Target, a thioesterase from Alphaproteobacteria: MTLAKVQGLIASGGTPPIGETLGFRLVDAGDGWAAFEGVPGPEHYNPMGTVHGGYAATLLDSACGIAVVTKLADDQAMTTLELKTSYLKAMTGTTGTVRAEGRVISIGRRVAYTEASLTDEAGRLLATASSTLLVMGA

Starting minibinder, 94 residues: GPWEVEADLEVEEDQTVNVVVVIEDGEVTVAVWPEGSEMEEFDIPAEEVSIVVEDEAVFRLPVPAGENAIVTFPGVEITVEPDGDRMHVRVREV

A model of the two together, with the target as the first chain:
Amino acid sequence: MTLAKVQGLIASGGTPPIGETLGFRLVDAGDGWAAFEGVPGPEHYNPMGTVHGGYAATLLDSACGIAVVTKLADDQAMTTLELKTSYLKAMTGTTGTVRAEGRVISIGRRVAYTEASLTDEAGRLLATASSTLLVMGA
Amino acid sequence: GPWEVEADLEVEEDQTVNVVVVIEDGEVTVAVWPEGSEMEEFDIPAEEVSIVVEDEAVFRLPVPAGENAIVTFPGVEITVEPDGDRMHVRVREV
């Protein structure tokens, strides 16, 4: 998959299947970056009544992964080796739209390193991530 | 072989140095970088690898700035040592 195919997916209103499951969408991408948006709600809560950290982590992981995909040739694939997240502010059903933006920091033949941030509509930082990915040939 | 790669990294006090070793199809790739910074990648082709311990493997070692590490994985030794505001990384076949 390539940048052009990612942008084609966006233009057709598509999103990766995990985004359909969790109710978030791929909204934009460029060379070495991607953005996802979602609106968290009570369906995403942990038992304590705030948005599960896994919701944020999935948005951040998706942004990092698609950011790498935009750098790949059609015969390449990738897989996540590590995702590290830091949670800065809790989310609830009143948080509104959140945006995860991921960027490739470095990419070589076999390894990619990415970073991502999750922000609310006011631009406040909610969480961050770094991720290491393996690049695989066809 | 035996192969060896070295890197000297400028690091900030709160950074972590990442070392990743990928073994696949008789080849070895080593990637080294301070978190938040550019990565350096070394490719060792199969003809330069003397020891075949794993068909496929990925080893990952994070080391906080200022810390020492000597870690042995199957067929690979990773050494990370602080040197002032730098970190010296050595990865070698064992």
């Amino acid at each position: 998959m390539t940048l052009a195919k990612v942008q084609g997916l966006i233009a057709s209103g598509g999103t990766p299947p995990i985004g359909e499951t969790l109710g978030f969408r791929l909204v934009d991408a460029g060379d070495g970056w991607a953005a996802f948006e979602g609106v968290p709600g009570p369906e995403h809560y942990n038992p304590m009544g705030t948005v599960h950290g896994g919701y944020a982590a999935t948005l951040l992981d998706s942004a990092c992964g698609i950011a790498v995909v935009t750098k790949l040739a059609d015969d390449q694939a990738m897989t996540t080796l590590e995702l590290k997240t830091s949670y800065l502010k809790a989310m609830t059903g009143t948080t509104g739209t959140v945006r995860a933006e991921g960027r490739v920091i470095s990419i070589g033949r076999r390894v990619a390193y990415t970073e991502a941030s999750l922000t609310d509509e006011a631009g406040r930082l909610l969480a961050t991530a770094s991720s290491t990915l393996l690049v695989m040939g066809a | 072989g035996p192969w060896e790669v070295e890197a000297d990294l400028e690091v900030e006090e709160d950074q972590t140095v990442n070392v990743v070793v990928v073994i696949e199809d008789g080849e070895v790739t080593v990637a080294v970088w301070p978190e938040g910074s550019e990565m350096e990648e070394f490719d060792i082709p199969a003809e330069e690898v003397s020891i075949v311990v794993e068909d496929e493997a990925v080893f990952r070692l994070p080391v906080p700035a200022g810390e020492n590490a000597i870690v042995t994985f199957p067929g690979v030794e990773i050494t990370v040592e602080p040197d002032g505001d730098r970190m010296h990384v050595r990865v070698r076949e064992v």

The site is a set of target strands carrying Leu81, Val111, Tyr113 and Leu134 alongside the charged Glu82 and Lys84, plus a basic loop, Gly108-Arg109-Arg110. The binder meets the strands mostly with hydrophobic side chains and the loop mostly with acidic ones. Every structure and binding verdict here comes from computation rather than experiment. Each design makes changes to the best binder so far, the incumbent, and only an improvement is carried forward.

Once Val20Arg and Glu41Met are in place, the binder is predicted to bind far more loosely. Val20 only grazes target Val111 and Thr132, while Glu41 hydrogen-bonds to the backbone of target Arg109, Arg110 and Val111. Methionine cannot replace those bonds, but without a reliable pose either change could be responsible.

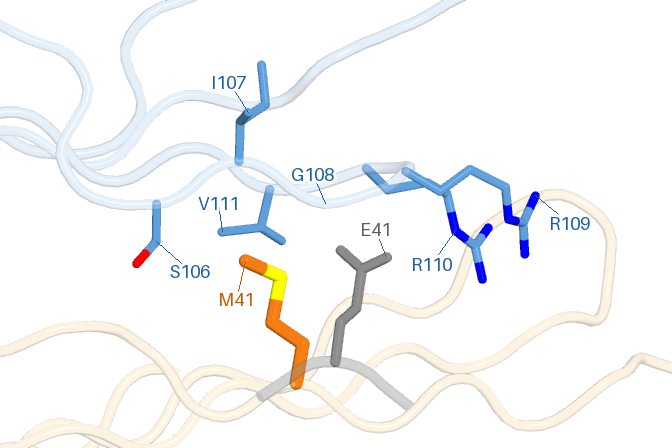
Glu41Met beside target Ser106 to Val111, with the old side chain gray, the new one orange and target residues blue. Dashes in these pictures mark polar contacts in a single prediction; the discussion ignores those that don't recur across predictions.

The Val22Met and Glu41His changes compromise predicted affinity. Val22 normally rests against target Leu134, and histidine lacks the negative charge that Glu41 brings to the basic loop. The variant has no dependable placement to inspect.

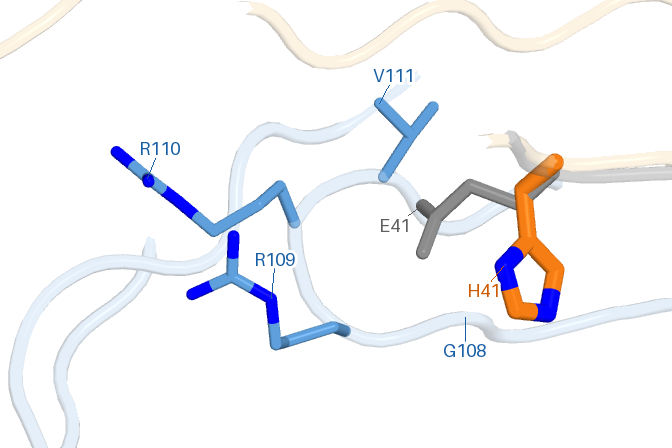
Glu41His with target Gly108 to Val111.

The thing to know about Asn18Asp is that it leaves the modelled interaction alone. Neither side chain makes a lasting target contact, which probably explains the indifference.

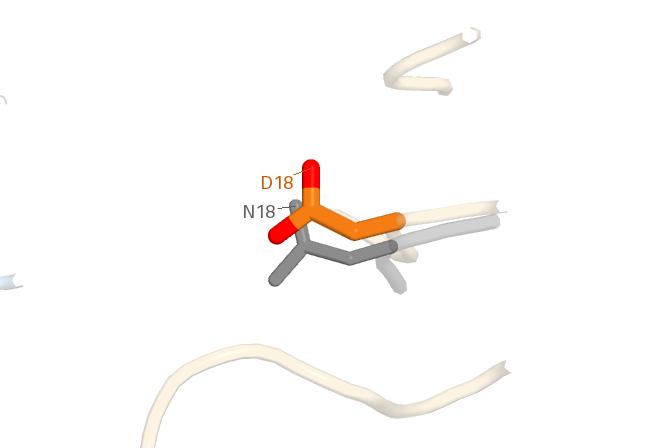
Asn18Asp, with no target residue near enough to draw.

Next come Trp33Phe and Glu41Trp, and predicted affinity worsens. Trp33 lies across target Val111, Tyr113 and Thr132. This design shrinks that ring and puts a bulky one in place of the loop-binding carboxylate. Its pose is uncertain, and the two effects cannot be separated.

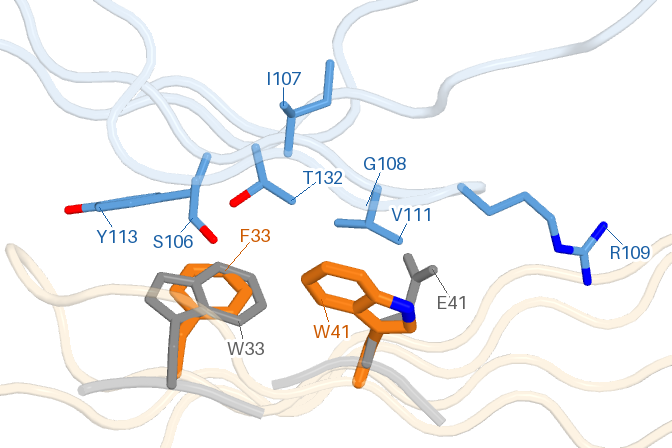
Glu41Trp and Trp33Phe with target Arg109, Val111, Tyr113 and Thr132.

For Val22Ile, we'd expect binding on par with the incumbent's. Isoleucine keeps the contact with target Leu134 and also reaches target Arg110, so an extra carbon seems to fit without earning anything.

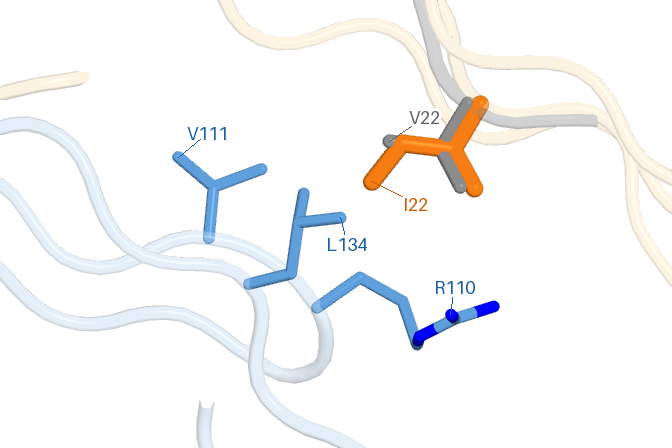
Val22Ile with target Arg110, Val111 and Leu134.

Putting Glu24Lys and Arg60Thr in the binder leaves predicted binding as is. Lys24 trades a salt bridge to target Arg110 for a backbone hydrogen bond, and binder Glu27 takes up that bridge, perhaps compensating. Thr60 adds a hydrogen bond to target Glu82, while binder Thr29 loses its bond to target Arg109.

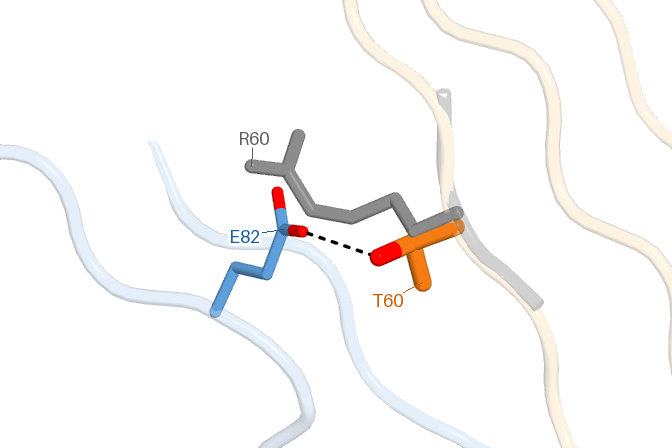
Arg60Thr with target Glu82.

With Met39Thr and Arg60Ser in place, the binder is expected to bind as before. Thr39 gives up packing against target Ile107 and Val111 but adds a hydrogen bond to target Ser106, which binder Glu38 now touches too. Ser60 hardly reaches target Glu82. The gains and losses may simply cancel.

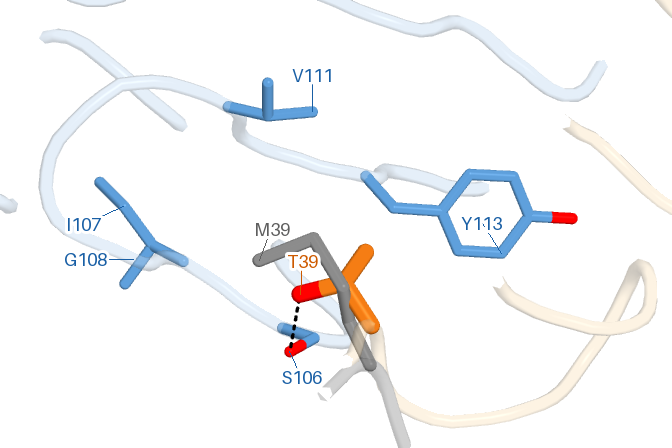
Met39Thr with target Ser106, Ile107 and Val111.

The Ala31Leu and Arg60Ala pair severely compromises predicted affinity, and no convincing complex emerges. Ala31 sits directly against target Val111, where leucine may not fit. Since position 60 has already tolerated shorter side chains, crowding at 31 is the likelier cause, though it is not isolated.

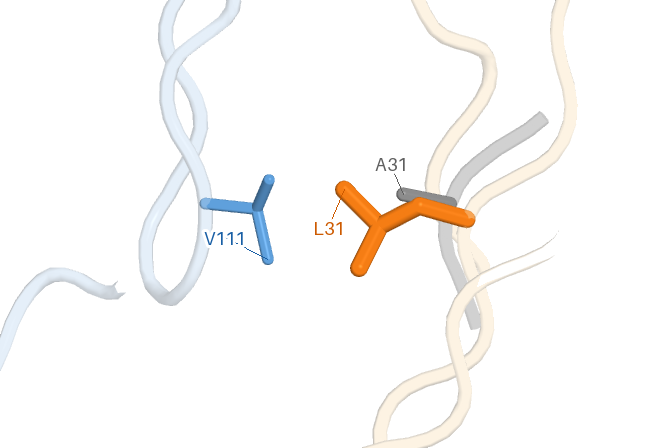
Ala31Leu with target Val111.

What matters about Arg60Ile is that it strengthens the modelled interaction. Arginine leans on target Glu82, whereas isoleucine covers target Leu81 as well. That hydrophobic pairing plausibly outweighs binder Met39's lost packing against target Ser106. This design becomes the incumbent.

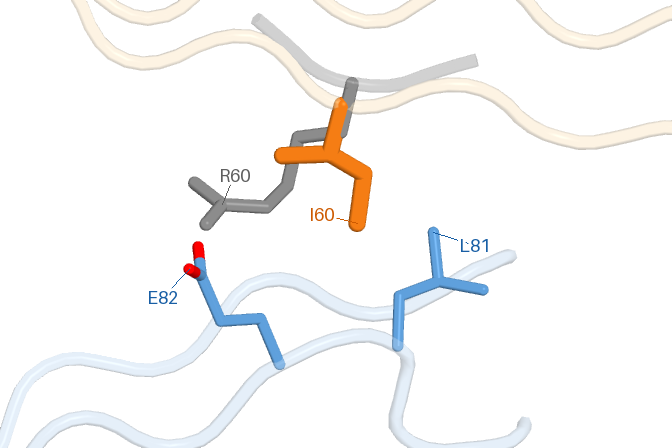
Arg60Ile with target Leu81 and Glu82.

On to Glu35Met and Glu41Ser: predicted affinity is much worse. Glu35 only brushes target Lys84 and Tyr113 in the incumbent, so suspicion falls on Ser41, probably too short to reach the target loop's backbone. There is no trustworthy pose to confirm it.

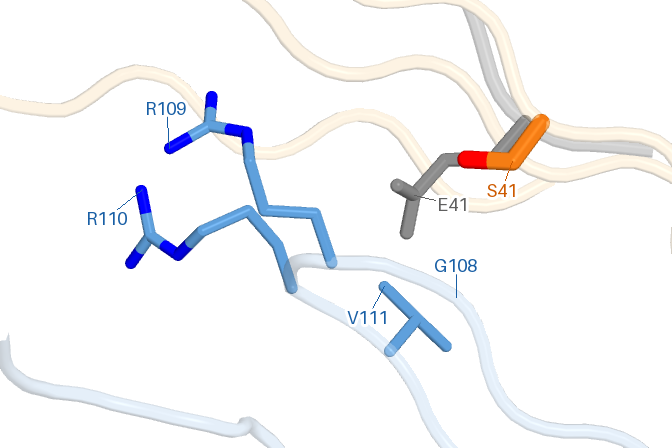
Glu41Ser with target Gly108 to Val111.

For Asn18Val with Asp43Gln, we'd expect binding to match the incumbent's. Position 18 still has no steady partner. Gln43 packs against target Arg109 where aspartate forms a salt bridge, suggesting that this particular charge is dispensable.

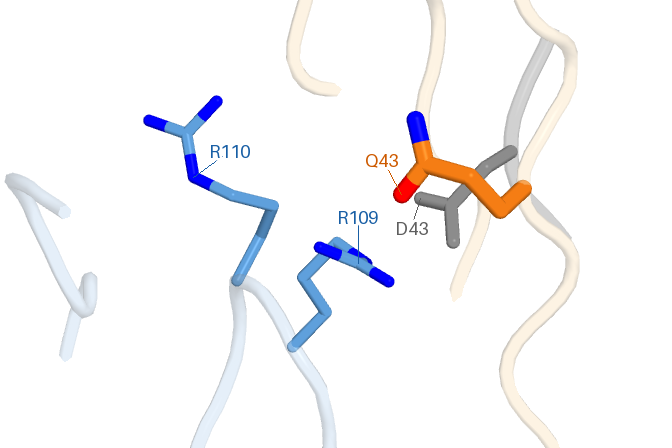
Asp43Gln with target Arg109 and Arg110.

Introducing Ser37Pro and Ile60Val weakens predicted binding. Pro37 turns glancing contacts into packing against target Ile105 and a backbone hydrogen bond to target Ser106. Val60 keeps target Leu81 but loses target Glu82. The cost could lie in that smaller side chain or in proline constraining the binder's loop.

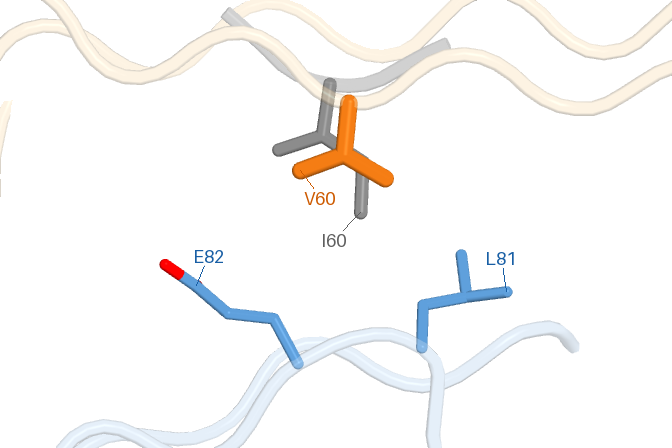
Ile60Val with target Leu81 and Glu82.

Once Glu24Asp and Trp33Phe are made, the binder is predicted to hold on about as before. Asp24 retains the salt bridge to target Arg110, while Phe33 keeps target Tyr113 but loses target Val111 and Thr132. Binder Ile60 also loses its packing. New contacts from binder Glu38 and Met39 around target Ser106 may make up the difference.

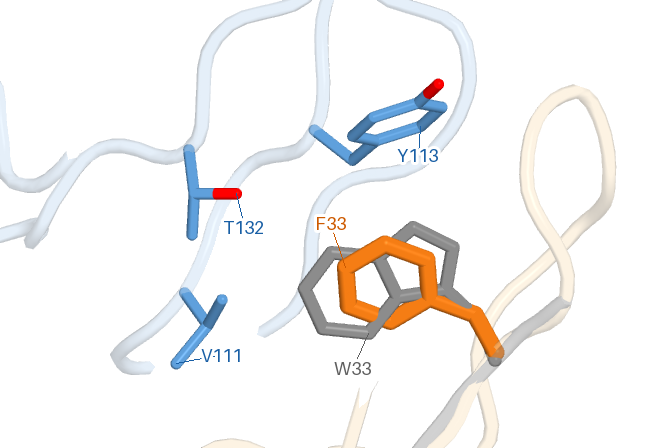
Trp33Phe with target Val111, Tyr113 and Thr132.

The Asn18Arg change boosts predicted affinity. A previously idle position now forms a salt bridge with target Glu82, despite the like charge of target Lys84 nearby. Arginine apparently supplies the reach and positive charge that asparagine, aspartate and valine lack. It joins Ile60 in the incumbent.

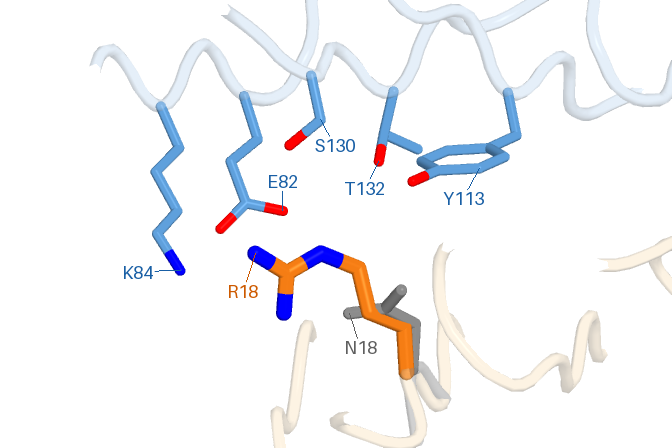
Asn18Arg with target Glu82, Lys84 and Tyr113.

The thing about Met39Leu with Glu56Leu is that the pair strengthens the modelled interaction. Leu39 keeps the backbone hydrogen bond to target Ser106 and the contact with target Val111, exchanging target Ile107 for packing against target Ser106 and Ala112. Leu56 just grazes target Leu134, where glutamate has no steady contact. Better hydrophobic fit is a reasonable guess, but neither change can be credited alone. Both enter the incumbent.

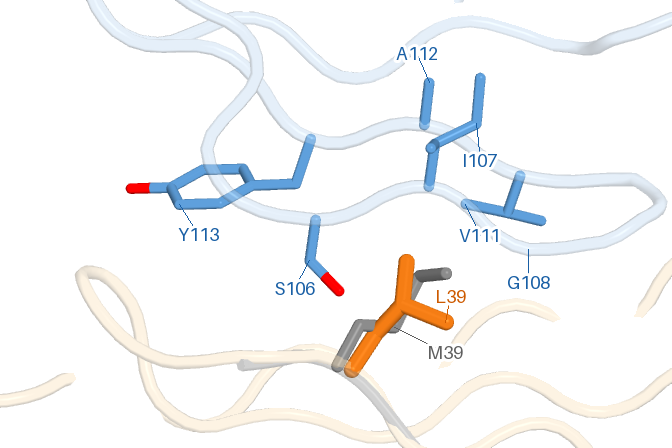
Met39Leu with target Ser106, Val111 and Ala112.

Take Val22Asp and Leu39Gln: predicted affinity falls sharply. The first puts a charge where valine meets target Leu134, and the second a polar amide where leucine meets target Val111 and Ala112. The pose is unresolved, but threonine's earlier tolerance at 39 makes the aspartate the stronger suspect.

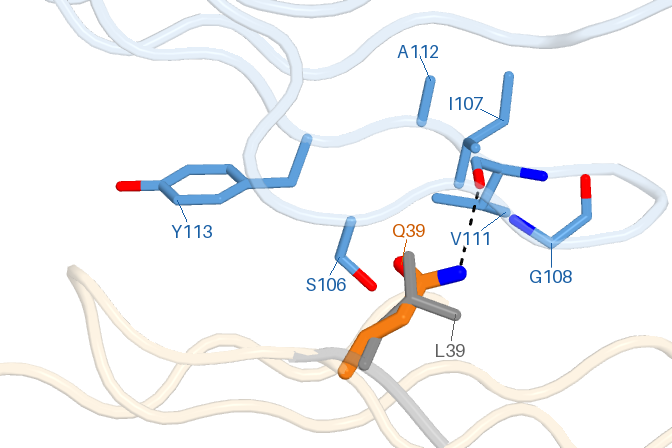
Leu39Gln with target Ser106, Val111 and Ala112.

For Val22Trp with Glu41Asp, we'd expect binding far weaker than the incumbent's. Tryptophan may crowd target Leu134, and aspartate, though still acidic, may fall short of the target backbone that glutamate reaches. With no credible pose, both remain inferences.

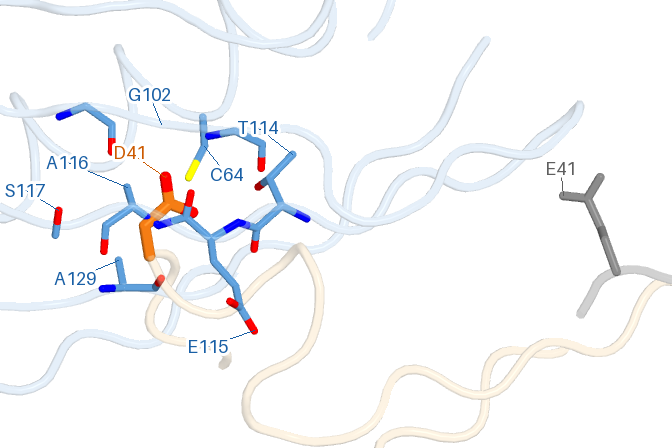
Glu41Asp, with the variant laid onto the earlier design's pose and target residues including Cys64, Arg103 and Glu115 drawn.

The best design carries Asn18Arg, Met39Leu, Glu56Leu and Arg60Ile, and is predicted to bind far better than the start, with a confidently modelled interface: GPWEVEADLEVEEDQTVRVVVVIEDGEVTVAVWPEGSELEEFDIPAEEVSIVVEDLAVFILPVPAGENAIVTFPGVEITVEPDGDRMHVRVREV

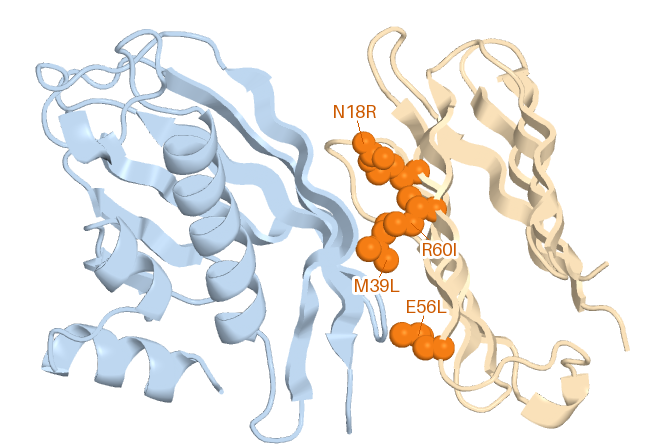
The final complex, with the target pale blue, the binder pale orange and side chains that differ from the start as orange spheres.

At the target's basic loop, the predictions favor keeping binder Glu41 bonded to the backbone. Every design replacing it fares worse, although each also carries another change. Binder Glu24, Glu27 and Asp43 pair with the loop's arginines, supported by Thr29, but the charges at 24 and 43 look negotiable.

Across the target's strands, they favor well-sized hydrophobic side chains on the binder: valine or isoleucine at 22, alanine at 31, an aromatic ring at 33, leucines at 39 and 56 taken together, and Val58 and Ile60 against target Leu81. An arginine at binder position 18 adds a salt bridge to target Glu82. The things to avoid, as far as paired changes can show, are losing Glu41, adding bulk at 31, and putting a charge or a large ring at 22.